Let's begin with a leucine. It sits on a loop of our target, a YhcH/YjgK/YiaL family protein from Bacteroidota, and offers a greasy side chain in a stretch rich in charges. Our starting nanobody meets it with its third binding loop, CDR3.

Here is the target: MIIDKVENLDRYALSEDLRAAIKENAKTDTEHFERGKFDIASDDSLFGIRLEYDTKDEGECLWEAHRKYVDVHLILEGEEMVFVNDIQSMKSSKPYVNADDYELFVGEAKDEVVLRKGMFLVLYPNEVHKTSVHHAKPNQVSKVVLKMLALR

And here is the starting binder: QVQLQESGGGLVQAGGSLRLSCAASERISKNDIMGWFRQAPGREREFLAQIGWETGITYYAESVKDRTTISRDNAKNTVYLEMNNLNADDTGIYFCAAIVVRASLDGIYDIYWGQGTQVTVSS

A model of the two together, with the target as the first chain:
């Protein structure tokens, strides 16, 4: 797991394509925010999803992990709590869905982080995460999730 | 669209037990997570338990795990909550929920709430 401000991005050994995508998408104009999937690489090695939602109570949120893609979460507006644990410490509650690259889990948090505007969070396939949780109070979040093929 | 109806609430004496039922208006899909929540007056809605509809895998909030059981009857399209050794802090509105994961957008899911059923624990 990596969490920092986008201004500190160059401290981390990320691929050049992912680094460029983070810098570009961190500047997305939320005044004209088009939700949904968008392509970055023509071979599906890197794409993004634009999301907008209201945060929820922790118990209303789900634990998930991915097998194919590394996640990068970029908060454009608002804030959320993110809970994380290693997949070895979690129990599968819904088997892996290959078509959409997700599996659901139950378990306890090991790490808790607050993801705010101007920050990025990198989550690897072994990192089960619960996102979209209120930090202090309900708020609306505008977020980009970048997806990069893992282990290639 | 799923509609959920809770039943089995009412007045219970401290130290007693409750058994709630939640009937769904439509067949719960194999992708659904079913859950029970409660809300005491002036407090936030609290997670109690969840069950994977197809898998039967359960998970409980730490505060209630020792005295709580969630179960399902697939044939009756019904989810149950049993809680023992009730106390005054267990007073509140109990909600059934269906959590439906959308396959088209990663990390996007909907929560369908029941109307809730009142449980009042007398001391």
């Amino acid at each position: 797991m990596i969490i920092d401000k986008v201004e500190n991005l160059d401290r981390y050994a990320l691929s050049e394509d992912l680094r460029a995508a983070i810098k570009e998408n961190a500047k997305t104009d939320t005044e004209h925010f088009e939700r949904g999937k968008f392509d970055i690489a023509s071979d599906d090695s890197l794409f993004g999803i634009r999301l907008e939602y209201d945060t929820k109570d922790e118990g209303e949120c789900l634990w998930e992990a991915h097998r194919k893609y590394v996640d990068v979460h970029l908060i454009l507006e608002g804030e959320e709590m993110v809970f994380v644990n290693d997949i070895q410490s979690m129990k599968s509650s819904k088997p892996y869905v290959n078509a959409d690259d997700y599996e659901l889990f139950v378990g306890e948090a090991k790490d808790e982080v607050v993801l705010r505007k101007g920050m990025f969070l990198v989550l690897y396939p072994n990192e089960v995460h619960k996102t979209s949780v209120h930090h202090a109070k309900p708020n609306q979040v505008s977020k980009v999730v970048l997806k990069m093929l893992a282990l290639r | 669209q799923v509609q959920l109806q809770e039943s089995g609430g009412g007045l219970v004496q401290a130290g007693g037990s409750l058994r709630l039922s939640c009937a769904a208006s439509e067949r719960i899909s194999k992708n659904d997570i079913m859950g029970w929540f409660r809300q005491a007056p002036g407090r936030e809605r609290e997670f109690l338990a969840q069950i994977g509809w197809e898998t039967g895998i359960t998970y409980y909030a730490e505060s209630v795990k020792d005295r709580t059981t969630i179960s399902r009857d697939n044939a009756k399209n019904t989810v149950y909550l049993e809680m023992n050794n009730l106390n005054a802090d267990d007073t509140g509105i109990y909600f059934c929920a269906a959590i439906v994961v959308r396959a088209s957008l990663d990390g996007i899911y909907d929560i369908y709430w029941g109307q809730g059923t009142q449980v009042t624990v007398s001391s």

Nothing here has been tested at the bench: both the structures and the effects on binding are a model's predictions. Numbering runs sequentially along each chain, without an antibody scheme, so our leucine is the target's L62. Every mutation is in the binder.

## Design 1: Y59V

Y59, in CDR2, rests on the target's V106 and G107 and hydrogen-bonds to E108 and the G107 backbone. If Y59V is engineered into this binder, the target is predicted to find it a far looser partner. Valine keeps only the V106 contact, presumably because it lacks tyrosine's reach and hydroxyl.

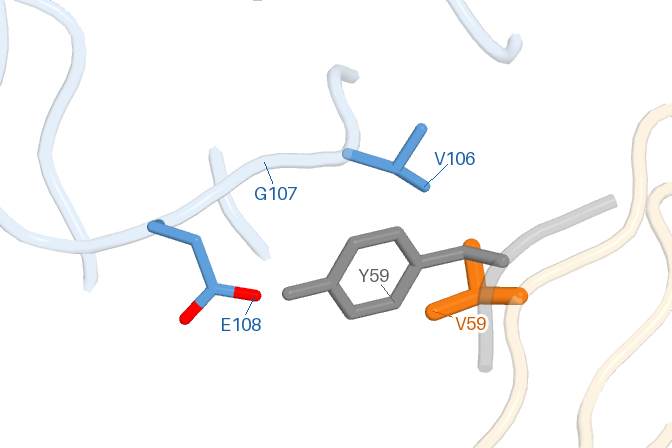
Y59V beside the target's V106, G107 and E108, with the old side chain gray, the new one orange and target residues blue. Only one of the repeated predictions is pictured each time, with dashes for its possible hydrogen bonds; the description keeps to bonds found in a majority of the models.

## Design 2: A103N and Y109W

In CDR3, A103 touches the target's D100, while Y109 lies against C61 and L62 and hydrogen-bonds to the L62 backbone. Once both mutations are made, the binder is expected to grip more loosely than the best design so far. Asparagine finds no stable contact, and tryptophan gives up C61 and the hydrogen bond while reaching L104. Either could be responsible.

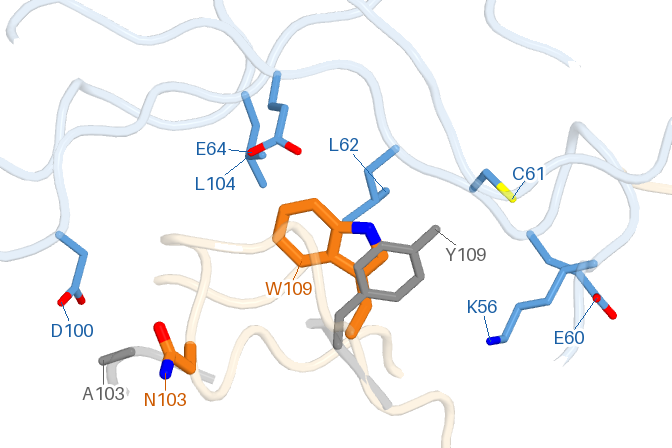
A103N and Y109W near the target's C61, L62, D100 and L104.

## Design 3: Y59H and Y109R

Now we replace both of those hydrogen-bonding tyrosines, one facing the target's E108 and the other L62. For this variant, the modelled interface binds far worse. No reliable binding arrangement emerges, so we have no new contacts to read. Design 1 makes the loss of Y59 a suspect, but arginine may contribute.

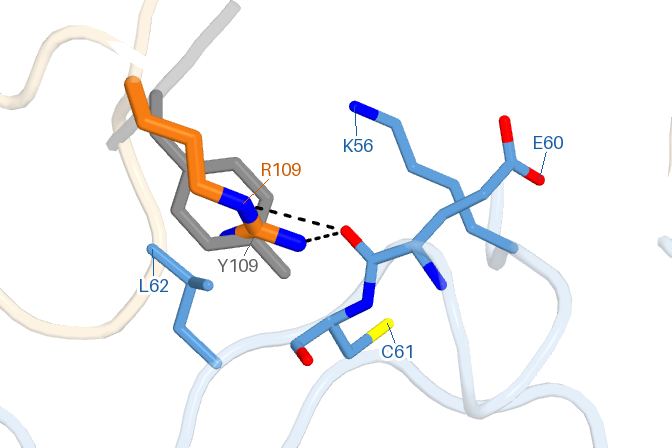
Y109R beside the target's K56, E60, C61 and L62.

## Design 4: I99R

I99, early in CDR3, leans on the target's L62. With I99R, the target is predicted to find the binder a much looser partner. The model cannot place the binder with confidence. A long, charged side chain is probably a poor match for that greasy leucine.

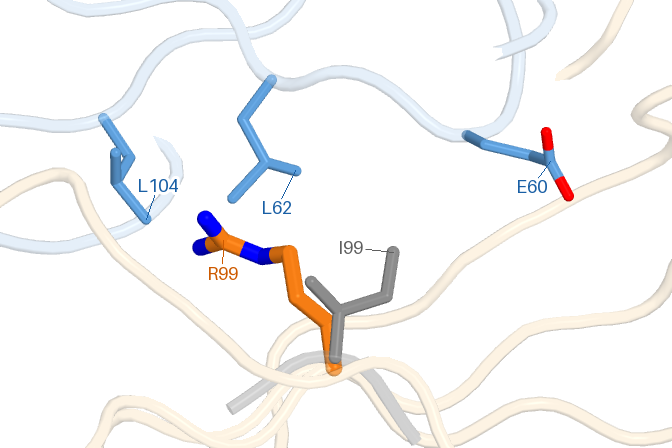
I99R laid onto the earlier design's pose, near the target's E60, L62 and L104.

## Design 5: G107V

The binder's G107, in CDR3, only grazes the target's E64. Once G107V is made, the computed grip is far tighter than that of the best design so far. Valine nestles against E64, Y102 and L104, and the binder's A103 also reaches Y102, though its I108 leaves L51. The branched, nonpolar side chain likely fills space that glycine leaves empty. We carry G107V forward.

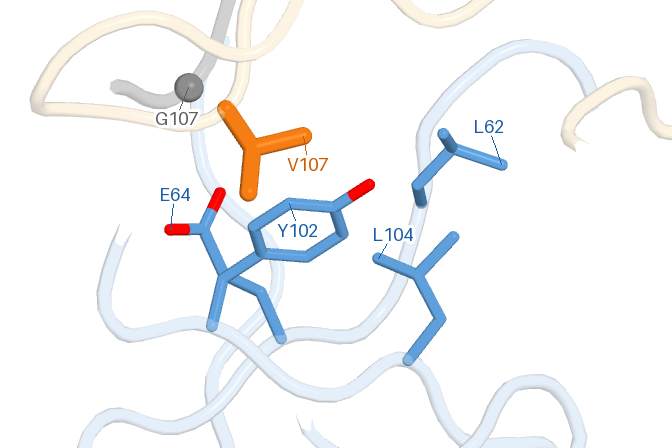
G107V among the target's L62, E64, Y102 and L104.

## Design 6: I57L and I111V

I57, in CDR2, lies along the target's K91 and S93, and I111, in CDR3, meets K56 and E60. For the double variant, the interface is predicted to bind far worse. Leucine keeps only S93, valine just brushes E60, and the framework's F37 loses E60. Packing thins in two places, so we cannot assign the cost yet.

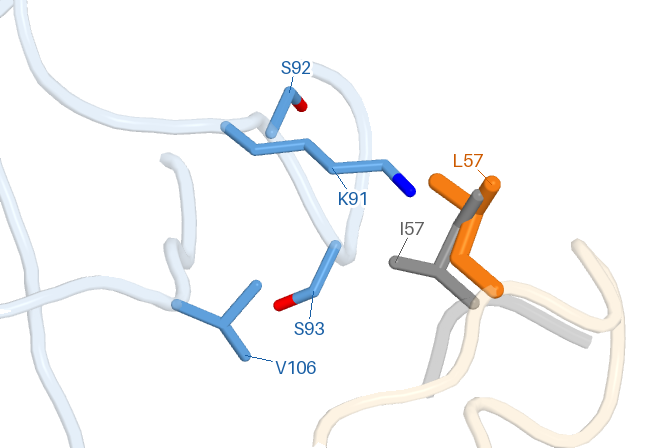
I57L beside the target's K91, S92, S93 and V106.

## Design 7: I57V and L105Y

We return to I57, on the target's K91 and S93, and also change CDR3's L105, which touches the target's F47. With these mutations, the target is expected to find the binder a tighter partner. Valine keeps both contacts, perhaps because it branches close to the backbone, as isoleucine does and leucine does not. Tyrosine spans F47 and K37, and its backbone hydrogen-bonds to K147. Elsewhere, the binder's E54 gains a salt bridge to K94. The broader ring may help, but the credit belongs to the pair, and we keep both.

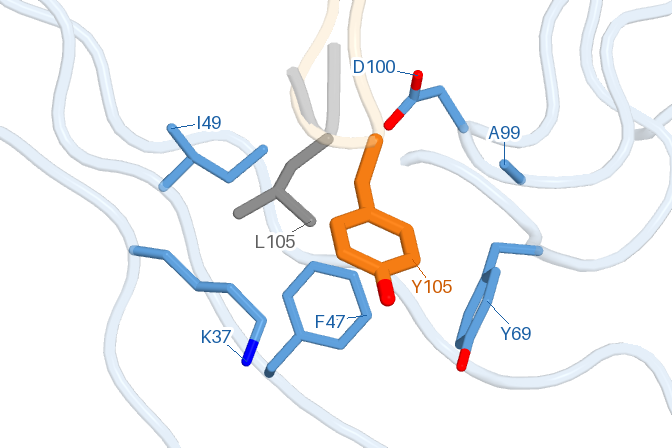
L105Y near the target's K37, F47 and I49.

## Design 8: Y59V and I111L

Y59 still holds the target's V106, G107 and E108, and I111 still meets K56 and E60. Once both are replaced, the binder is predicted to grip more loosely than the best design so far. Leucine preserves its contacts, while valine again retains only V106. That echoes Design 1 and points to the missing tyrosine.

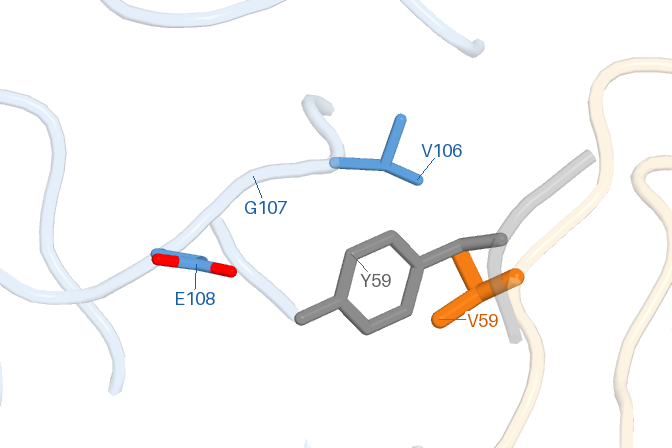
Y59V opposite the target's V106, G107 and E108.

## Design 9: G52T and I111V

G52, in CDR2, scarcely reaches the target's S93, while I111 rests on K56 and E60. For this variant, the modelled interface binds better. Threonine settles against S93 and K94, and valine keeps K56 alone. Filling the space beside another glycine is a plausible explanation, though neither mutation is tried alone. Since I111V is acceptable here, I57L becomes the likelier problem in Design 6. Both new mutations join the best design so far.

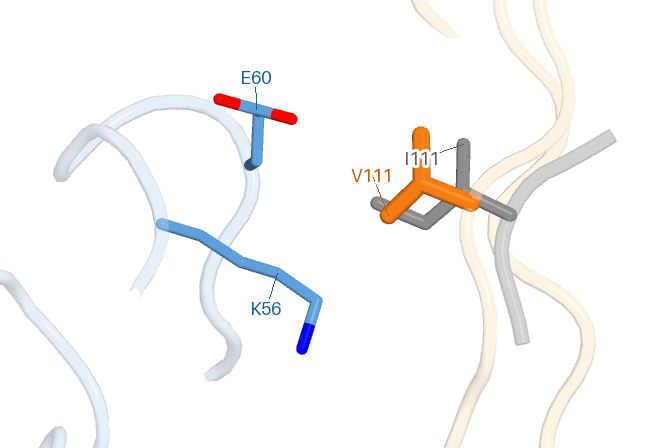
I111V next to the target's K56 and E60.

## Design 10: Y109I

Y109 now touches the target's K56, C61 and L62, and hydrogen-bonds to the L62 backbone. If Y109I is introduced, the target is predicted to find the binder an essentially unchanged partner. Isoleucine keeps K56 and L62, suggesting that the ring and its hydrogen bond are dispensable here. With no gain, we retain tyrosine.

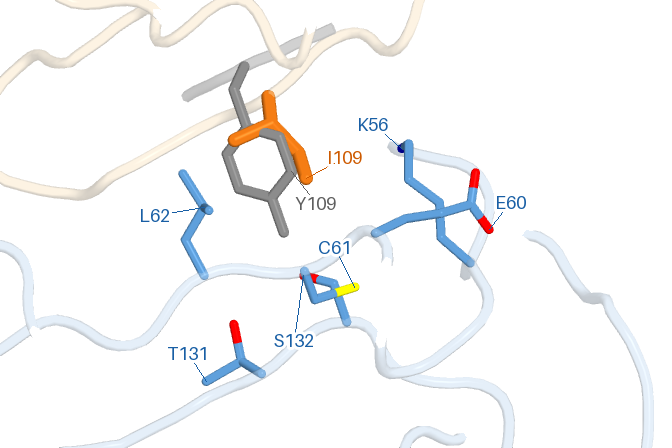
Y109I near the target's K56, C61 and L62.

## Design 11: Y105Q and Y109H

Y105 covers the target's K37 and F47, and Y109 sits on the L62 loop. Once both mutations are made, the expected grip is about as tight as that of the best design so far. Glutamine keeps F47 and hydrogen-bonds to the A99 backbone. Histidine keeps tyrosine's packing and bonds to the E60 backbone instead. The new polar contacts may offset those lost, and we adopt neither mutation.

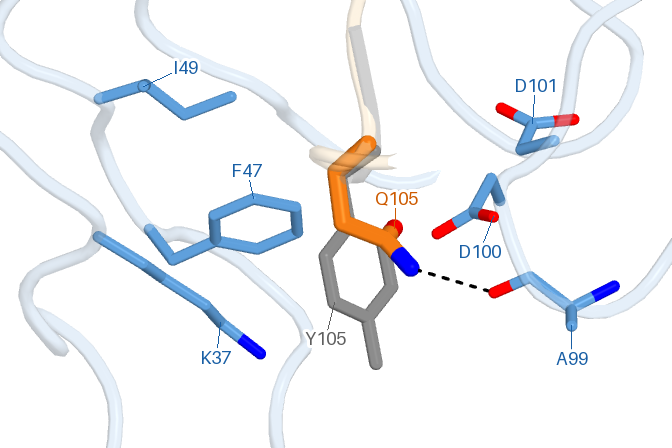
Y105Q near the target's K37, F47 and A99.

## Design 12: T55W and V101W

T55, in CDR2, hydrogen-bonds to the target's S93 backbone and touches P95. V101, in CDR3, lightly brushes L62 and Y102. For the double tryptophan variant, computed binding is far worse. W55 lies on K94 and P95, and W101 on L62, Y102 and L104. But threonine's hydrogen bond and the binder's E54 salt bridge are gone, even as its T52 picks up a bond to S93. The added bulk may disturb how CDR2 sits.

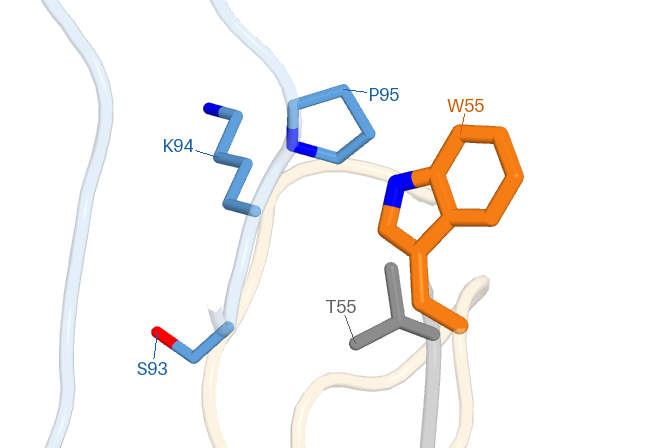
T55W beside the target's S93, K94 and P95.

## Design 13: I33W and E54I

I33, in CDR1, touches the target's L62, and E54, in CDR2, pairs with K94. With these mutations, the target is predicted to find the binder a looser partner. Tryptophan still meets L62, but isoleucine hardly reaches K94, and the binder's N31 loses its hydrogen bond to that lysine. Removing the lysine's polar partners is a likely cost, although tryptophan may share the blame.

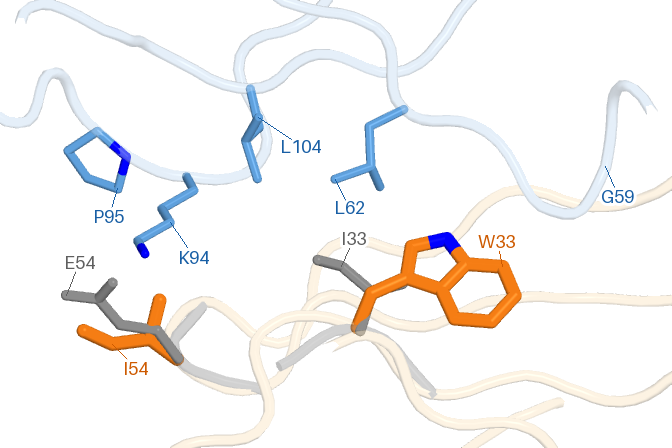
I33W and E54I near the target's L62 and K94.

## Design 14: Y109P

We come back to Y109, against the target's K56, C61 and L62. Once proline replaces it, the binder is expected to grip about as tightly as the best design so far. Proline touches L62, and its backbone hydrogen-bonds to K56. A compact residue apparently suffices, but gives us no reason to switch.

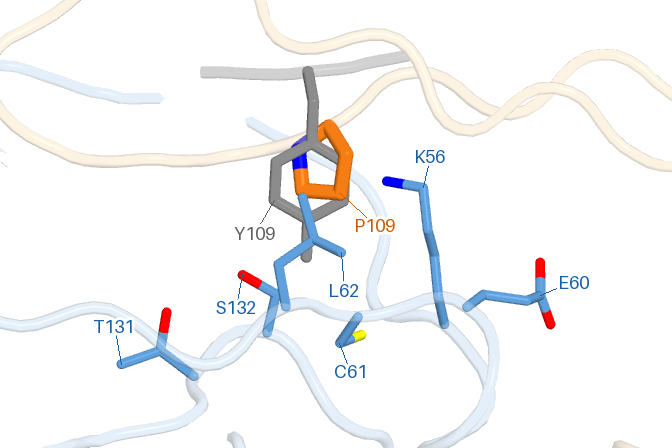
Y109P near the target's K56, C61 and L62.

## Design 15: I33V and I99M

Both of these isoleucines press on the target's L62. For this variant, the modelled interface binds about the same. Valine and methionine each keep the contact, so, recalling I99R, nonpolar character probably matters more than exact shape. The isoleucines stay.

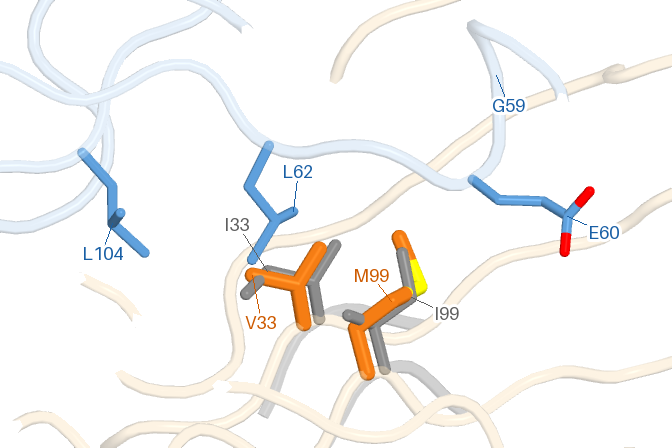
I33V and I99M around the target's L62.

## Design 16: S104D and Y109A

S104, in CDR3, skims the target's I49 and D100, while Y109 lies on the L62 loop. With both mutations, the target is predicted to find the binder a roughly unchanged partner. Alanine makes the contacts that proline does. Aspartate sits near the like-charged D100, and the binder's D106 loses its salt bridge to K147. The contacts don't explain why this costs so little. Neither mutation is kept.

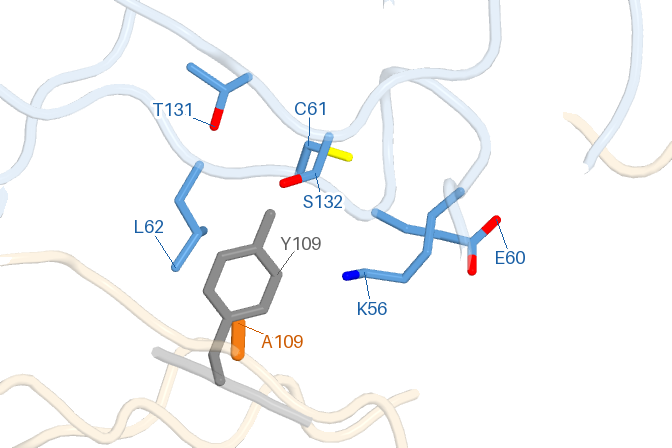
Y109A near the target's K56, C61 and L62.

## Design 17: Y105G and Y109G

Y105 rests on the target's K37 and F47, and Y109 on K56, C61 and L62. Once both become glycine, the predicted grip is far looser than that of the best design so far. Each position retains only a backbone hydrogen bond, to K147 and K56 respectively. The tolerated replacements all keep touching F47 or L62, so lost packing is a likely cause, perhaps along with a floppier loop.

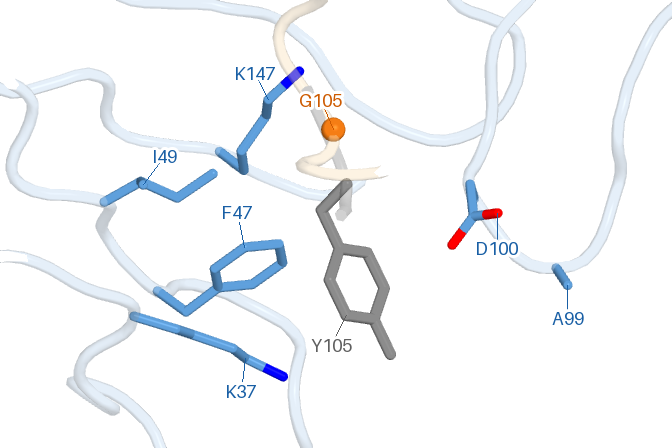
Y105G near the target's K37, F47 and K147.

## What this target wants

The best design overall is Design 9, carrying G52T, I57V, L105Y, G107V and I111V. It has a confidently modelled interface and is predicted to bind far better than the start.

Here is its sequence: QVQLQESGGGLVQAGGSLRLSCAASERISKNDIMGWFRQAPGREREFLAQITWETGVTYYAESVKDRTTISRDNAKNTVYLEMNNLNADDTGIYFCAAIVVRASYDVIYDVYWGQGTQVTVSS

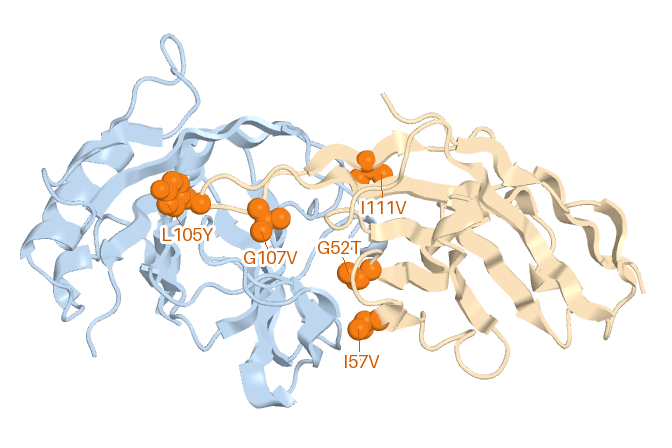
The final complex, with the target pale blue, the binder pale orange and the side chains that differ from the start as orange spheres.

The predictions favor valine at binder position 107, against the target's E64, Y102 and L104, the only gain traced to a single mutation. They also favor keeping the binder's Y59 for its hydrogen bonds to the target's G107 and E108, and nonpolar residues at binder positions 33 and 99 around L62.

Along the target's K91 to P95, the preferred CDR2 has compact, branched residues, T52, T55 and V57, with E54 to pair with K94. The evidence there comes from paired mutations. Binder positions 105 and 109 are more forgiving: tyrosine or glutamine serves against the target's F47, and residues as small as alanine serve against L62.

The predictions argue against replacing the binder's Y59, putting arginine at 99, or stripping both 105 and 109 to glycine. They also counsel caution with leucine at 57 and with added tryptophans, since every design that introduces one is predicted to bind less well.